The target is the bacterial toxin 50 domain-containing protein from Staphylococcus pseudintermedius.

Target sequence: MKNNKGIKVELNPNKQNRHQLGHKLYEDYKKKNLQKGLPIPSYTELDNNELNSFIQQKTGSGRLIASDTGEWRNKEVIDFGKDIGKVNINGKFITTKWGIVHYSKTGTHVIPKKED

Starting minibinder: QEDDEDDLEDQVEDMLDQFKYFPDSTEEARKILPVIVENVAEIVGGNEDIAKRIKSEFEKDIEEGGKNMKIEDLIKILRKILRAVIKAIEKG

Modelled complex:
């Protein structure tokens, strides 16, 4: 299902796998960050099919992130109601049910977020 | 090309979202931002002129903002540069 402007709501595995614990794409992302002195990335632990099911169920129900001028930034804060992974807050990994859903023309992905 | 544009924007936005949580202070943010700018330039893929321009424009905006610049302001500058990169890629 697409919302306005042709945005695809279905989860894009290629984008999500960069954030999935244990996936090669996440390990490469983590390795690059560590080499550059950047923080270890947050990660999802809930599998892609289940994440996609929650996105389909909850899309549009969360807090839309907008610019200072009110333009939507193709991001939505969603309470998934179930642990989705861990967020890295200044080196400390905190389990969270909250995520930022990123919308694009080629699908969605979720990054764990600190609880609202 | 359209898919490449989405991937570039997604990677930068993912990085900016995680950046919000790591630096505890604006001082730490300012130390990490040059590294982030270089990472953005690398992501845009070997167009050395574009990468050099991104770095130069970012450094100018930081100097103009002074020492009281907030993390939100730094993120706005990076997002502005991202839009300029996307526009440059569309023109070829």
């Amino acid at each position: 299902m697409k919302n306005n402007k042709g945005i695809k709501v279905e989860l894009n595995p290629n984008k999500q796998n960069r954030h999935q614990l244990g996936h090669k794409l996440y390990e490469d992302y983590k390795k690059k960050n560590l080499q550059k002195g950047l923080p270890i990335p947050s990660y999802t632990e809930l599998d892609n099919n289940e994440l996609n099911s929650f996105i389909q169920q909850k899309t549009g129900s969360g807090r839309l992130i907008a610019s200072d001028t009110g333009e939507w930034r193709n991001k939505e804060v969603i309470d998934f109601g179930k642990d989705i992974g861990k967020v890295n807050i200044n080196g400390k990994f905190i389990t969270t049910k909250w995520g930022i859903v990123h919308y694009s023309k080629t699908g969605t992905h979720v990054i764990p977020k600190k609880e609202d | 090309q359209e898919d490449d544009e989405d991937d570039l924007e997604d990677q930068v936005e993912d990085m900016l979202d995680q950046f919000k949580y790591f630096p505890d202070s604006t001082e730490e943010a300012r130390k990490i931002l040059p590294v982030i700018v270089e990472n953005v330039a690398e992501i845009v893929g070997g167009n050395e002129d574009i990468a050099k321009r991104i770095k130069s424009e970012f450094e100018k905006d930081i100097e103009e903002g002074g020492k009281n610049m907030k993390i939100e302001d730094l993120i706005k500058i990076l997002r502005k540069i991202l839009r300029a990169v996307i526009k440059a890629i569309e023109k070829g």

All structures and binding effects described here were predicted by computer, and none was measured.

## Design 1: D14Q

D14Q appeared detrimental to predicted binding. Asp14, in the binder's first helix, had formed a salt bridge with target Arg18 and hydrogen bonds with target His19, His102 and His109. With glutamine, the complex could not be modelled confidently. This polar cluster probably suits a short, charged carboxylate better than a longer, neutral amide, so Asp14 stayed.

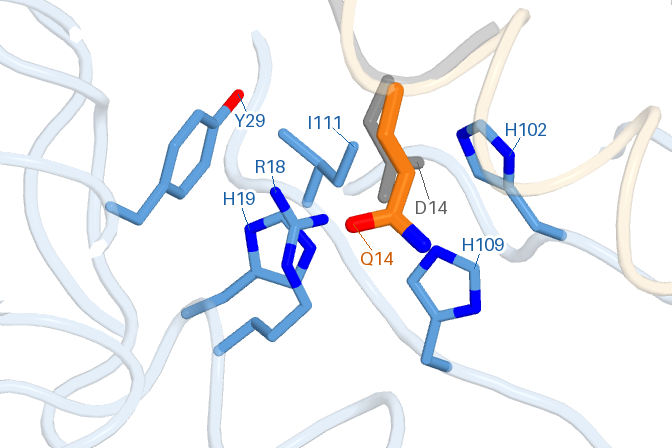
D14Q laid onto the earlier pose near target Arg18, His19, His102 and His109, with the old side chain gray, the new one orange and target residues blue. Throughout, dashed lines are the polar contacts of just the one model drawn; the text goes by what most predictions agree on, which may be fewer bonds.

## Design 2: V35I

In the model, the V35I variant looked like neither a better nor a worse binder than the working design. Val35, in the binder's second helix, rested against target Lys36 and Leu38, and isoleucine did likewise. Binder Asp6 and Asp7 picked up contacts elsewhere without evident benefit, and valine was kept.

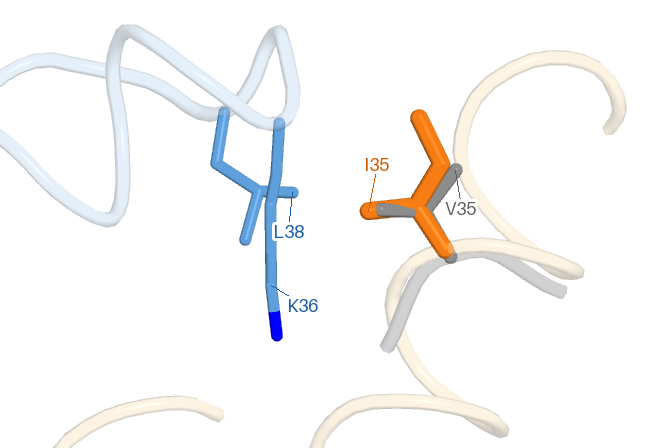
V35I beside target Lys36 and Leu38.

## Design 3: Q18M

The computed effect of Q18M left target engagement comparable to the working design's. Glutamine and methionine both lay against target Pro41 from the binder's first helix. Their similar reach seemed to matter more than their different polarity, and Gln18 remained.

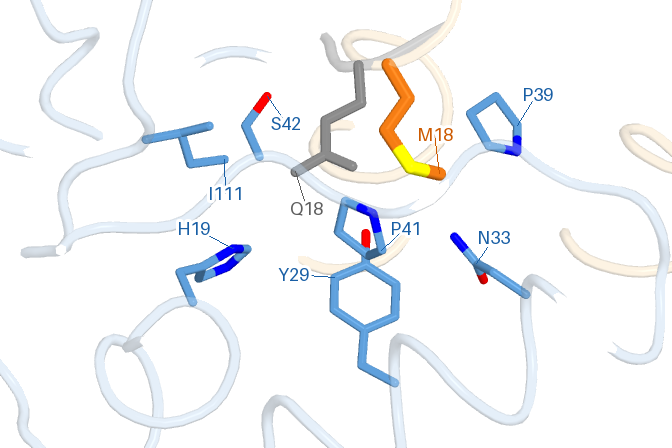
Q18M with target His19, Tyr29 and Pro41.

## Design 4: D10I

D10I was predicted to reduce affinity relative to the working design. Asp10, a helical turn from Asp14 on the binder, had paired with target Lys15 and touched target His109. The isoleucine variant gave no reliable bound structure. A branched hydrocarbon cannot form that salt bridge, which may explain the loss, and the edit was dropped.

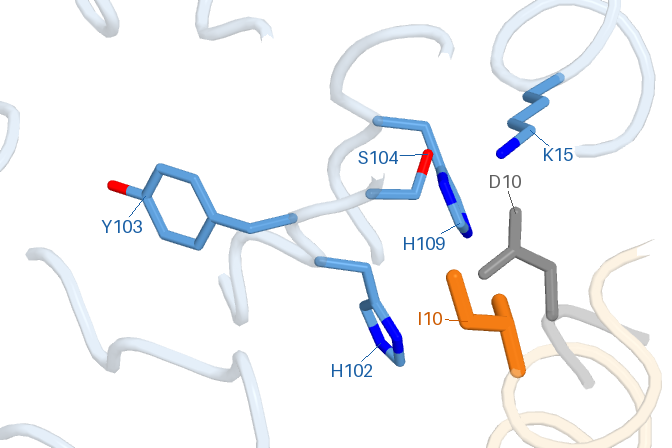
D10I near target Lys15 and His109.

## Design 5: Y21V

Under Y21V, modelled binding was essentially unaffected. Tyr21, in the loop after the binder's first helix, had leaned on target Val87, Lys113 and Lys114 and hydrogen-bonded to the backbones of target Asn90 and Lys114. Valine retained only the Val87 contact, while binder Gln18 gained a hydrogen bond to target Ser42. The ring apparently contributed less than its contacts suggested, though tyrosine stayed in the working design.

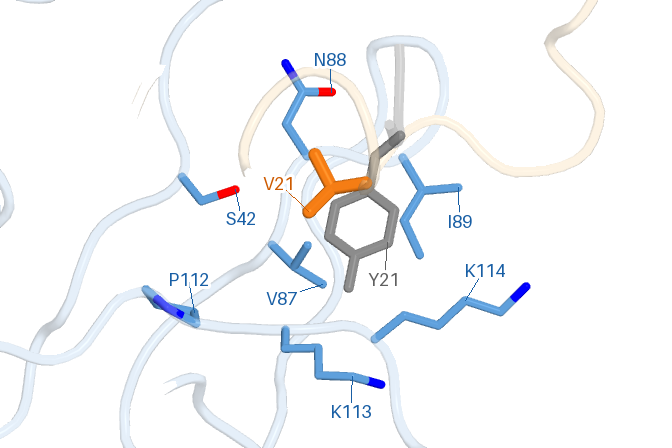
Y21V among target Val87, Lys113 and Lys114.

## Design 6: Q11E

Variant Q11E showed no real change in predicted affinity. Gln11, in the binder's first helix, only grazed target Arg18, and glutamate only grazed target Arg18 and Lys32. The added charge was probably too peripheral to pair well with either, and it was not adopted.

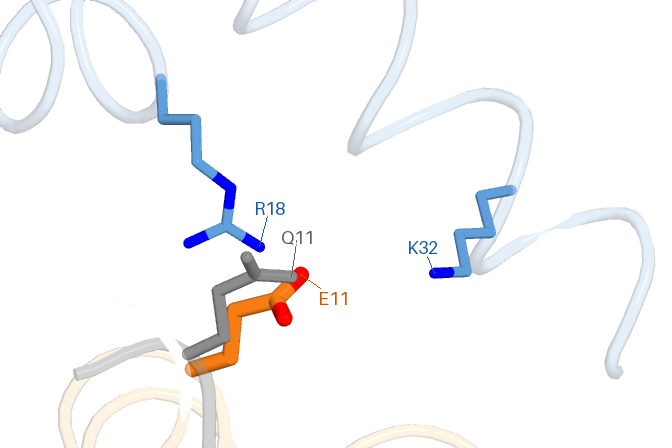
Q11E near target Arg18 and Lys32.

## Design 7: K76R

K76R appeared inconsequential for computed binding. From the binder's fourth helix, lysine and arginine each formed a salt bridge with target Asp68. Either long, positive side chain seemed adequate, so Lys76 was left in place.

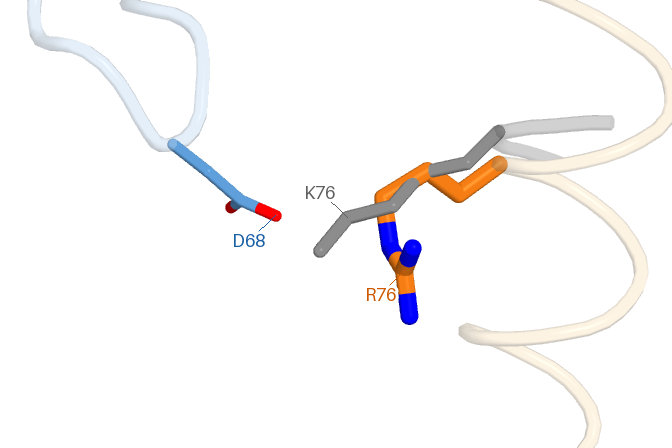
K76R opposite target Asp68.

## Design 8: Y21W

The Y21W variant was predicted to bind about as well as the working design. Tryptophan still lay against target Lys113 and Lys114, traded target Val87 for Ile100, and lacked tyrosine's hydrogen bonds. Binder Asp14 also lost its salt bridge to target Arg18. A larger ring evidently offered no more than the smaller valine had, and it was not kept.

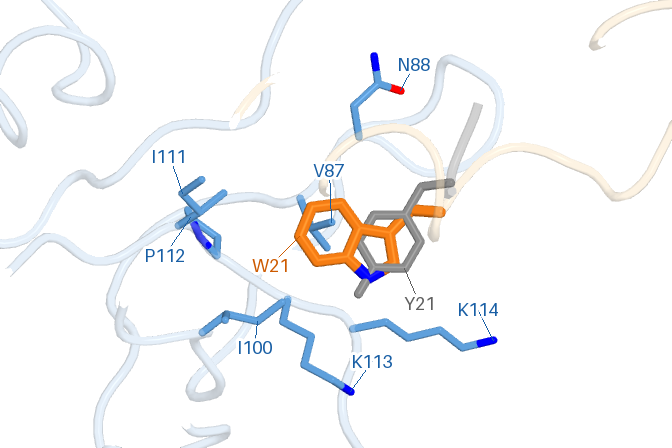
Y21W with target Ile100, Lys113 and Lys114.

## Design 9: V35Y

With V35Y, modelled target engagement stayed level with the working design's. Tyrosine gave up valine's contact with target Lys36 but still met target Leu38. The site seemed to have room for a ring without rewarding it, so the binder retained Val35.

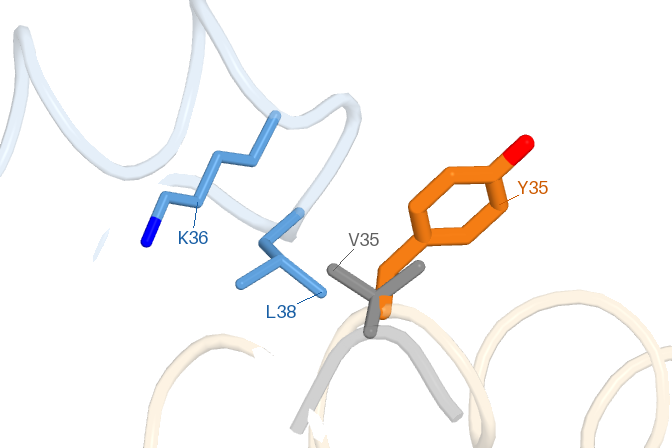
V35Y alongside target Lys36 and Leu38.

## Design 10: N39V

N39V was predicted to preserve affinity. Asn39, in the binder's second helix, both touched and hydrogen-bonded to target Lys36, whereas valine only touched it. That bond was probably worth little, as is common where water competes for a flexible lysine. Asparagine was retained.

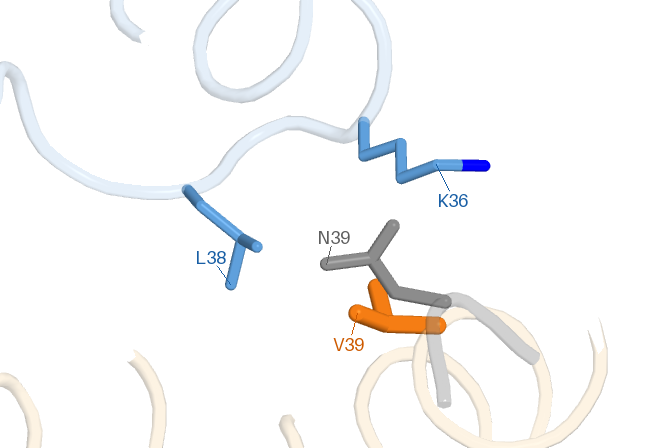
N39V next to target Lys36 and Leu38.

## Design 11: M15Q

Under M15Q, predicted binding was better, and this became the working design. Both side chains, in the binder's first helix, merely brushed target Tyr29, so local contacts did not explain the gain. Elsewhere, binder Asp7 replaced Asp14 as the salt-bridge partner of target Arg18, while binder Asp6 and Asp17 reached target Thr106 and Ile100, respectively. The helix may have settled a little differently.

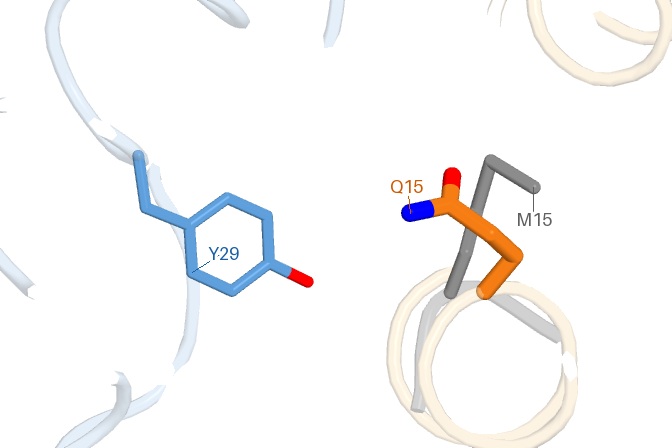
M15Q near target Tyr29.

## Design 12: Y21R

Variant Y21R showed a loss in predicted affinity and was discarded. Arginine gave up all of tyrosine's contacts, leaving a hydrogen bond to the backbone of target Pro112, and binder Asp14 lost hold of target His19. Since neutral valine and tryptophan had been tolerated, the likely problem was positive charge beside target Lys113 and Lys114.

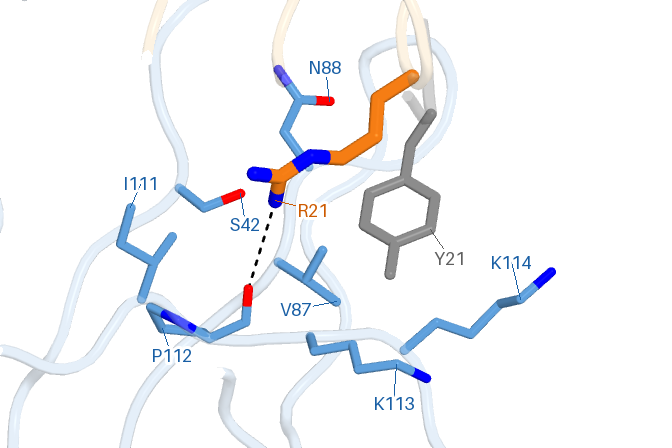
Y21R with target Pro112, Lys113 and Lys114.

## Design 13: D10E

D10E appeared harmful to modelled binding, so the binder kept Asp10. Glutamate preserved the salt bridge to target Lys15 and the contact with target His109. However, binder Asp6 lost hydrogen bonds to target Ser104 and Thr106, and binder Asp7 lost its pairing with target Arg18. The extra methylene may have nudged the start of the helix away. Together with D10I, this suggested that length mattered as well as charge.

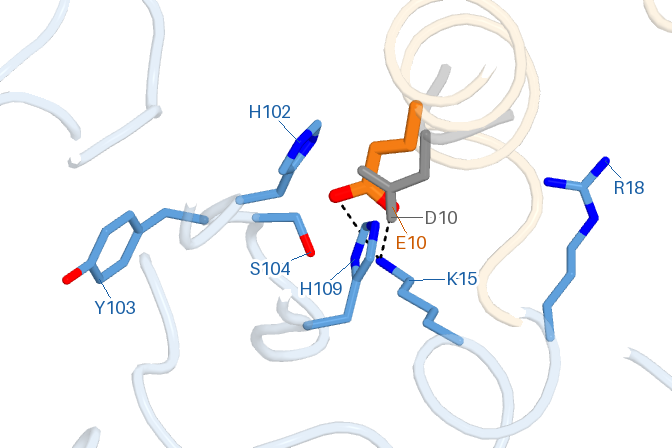
D10E near target Lys15, Arg18, Ser104 and His109.

## Design 14: V35I

Now combined with Gln15, V35I again looked neither better nor worse than the working design in the prediction. Isoleucine met target Lys36 and Leu38 just as valine did. Binder Asp14 regained its salt bridge to target Arg18, and binder Asn39 hydrogen-bonded to target Lys32, to no net effect. Valine stayed.

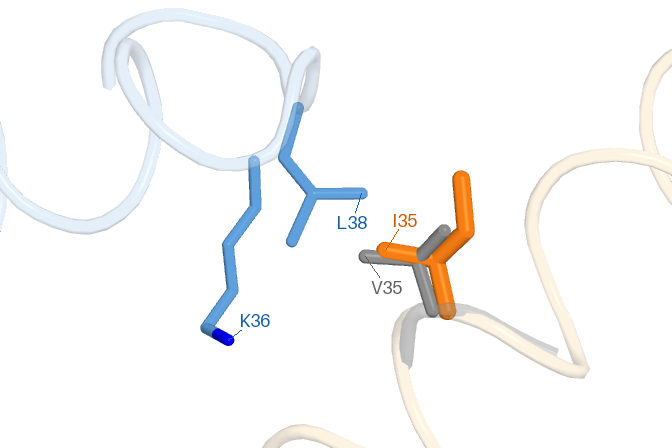
V35I in the Gln15 background, with target Lys36 and Leu38.

## Design 15: Y21D

With Y21D, predicted target engagement improved greatly, and the edit joined M15Q in the working design. Aspartate shed most of tyrosine's contacts but still touched target Lys114 and hydrogen-bonded to its backbone. Binder Gln15 gained a hydrogen bond to target Asn33, and binder Asp17 and Gln18 settled against target His102 and Tyr29, although binder Asp6 lost hydrogen bonds.

Charge offered the most consistent explanation at this position: neutral replacements changed little, a positive one hurt and a negative one helped. Aspartate formed no salt bridge in the model, so any attraction to the target's lysines was probably longer-range.

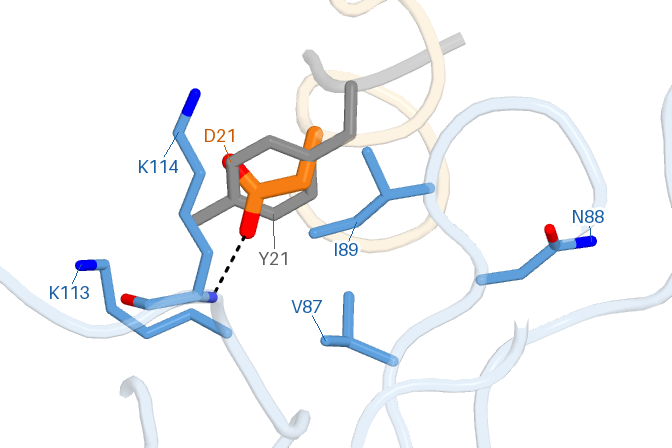
Y21D among target Val87, Lys113 and Lys114.

## Design 16: V35A

V35A was predicted to reduce affinity sharply and was rejected. Valine had by now come to rest on the target loop at Gly37 and Leu38, and alanine reached only Leu38. Binder Gln15 also lost its hydrogen bond to target Asn33, and new contacts from binder Asp10 and Glu13 did not compensate. Given the earlier tolerance of isoleucine and tyrosine, a lone methyl was probably too small to support this loop.

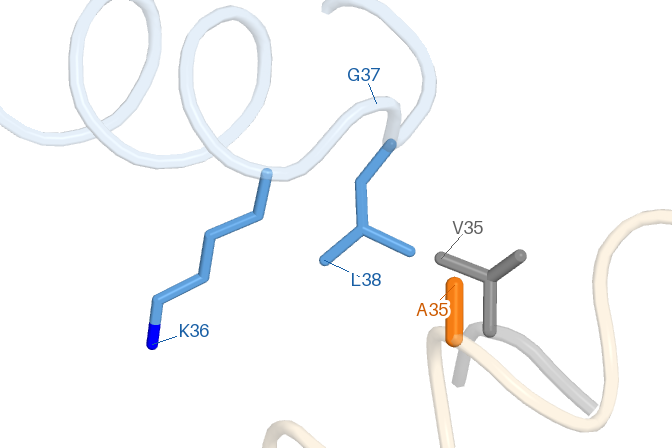
V35A beside target Lys36, Gly37 and Leu38.

## What the predictions favor

The best design was M15Q+Y21D, with a confidently modelled interface and far better predicted binding than the start.

Final sequence: QEDDEDDLEDQVEDQLDQFKDFPDSTEEARKILPVIVENVAEIVGGNEDIAKRIKSEFEKDIEEGGKNMKIEDLIKILRKILRAVIKAIEKG

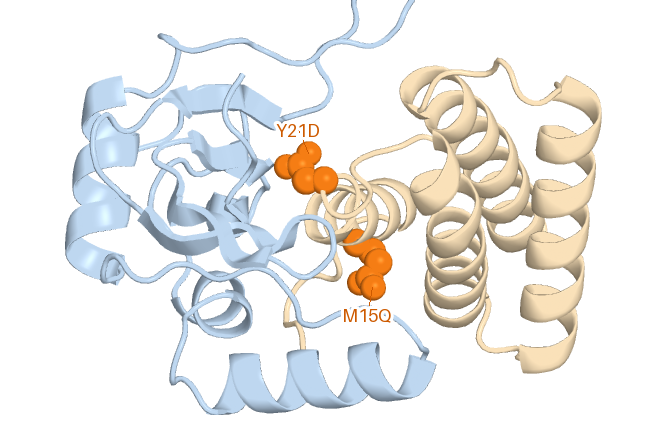
The final complex, with the target pale blue, the binder pale orange and the side chains at edited positions 15 and 21 as orange spheres.

The predictions favor an acidic first helix facing the target's basic and histidine-rich surface. In the final model, binder Asp14 engaged target Arg18 and His109, binder Glu13 paired with target Arg73 and Lys75, and binder Asp17 met target Lys75 and His102. Glu13 and Asp17 were never edited, so their importance was inferred from contacts alone. The models also preferred aspartate at binder position 10, glutamine at 15 near target Asn33, and aspartate at 21 beside target Lys114.

The target loop around Leu38 and Pro39 drew nonpolar side chains, including binder Phe19, Phe22, Ile32, Val35 and Ile36. Of these, only position 35 was varied, and it appeared to need at least valine's bulk. Binder positions 11, 18, 39 and 76 tolerated the substitutions tried without benefit. The predictions argue against neutralizing or lengthening the binder's Asp10, swapping Asp14 for glutamine, placing positive charge at 21, or trimming 35 to alanine.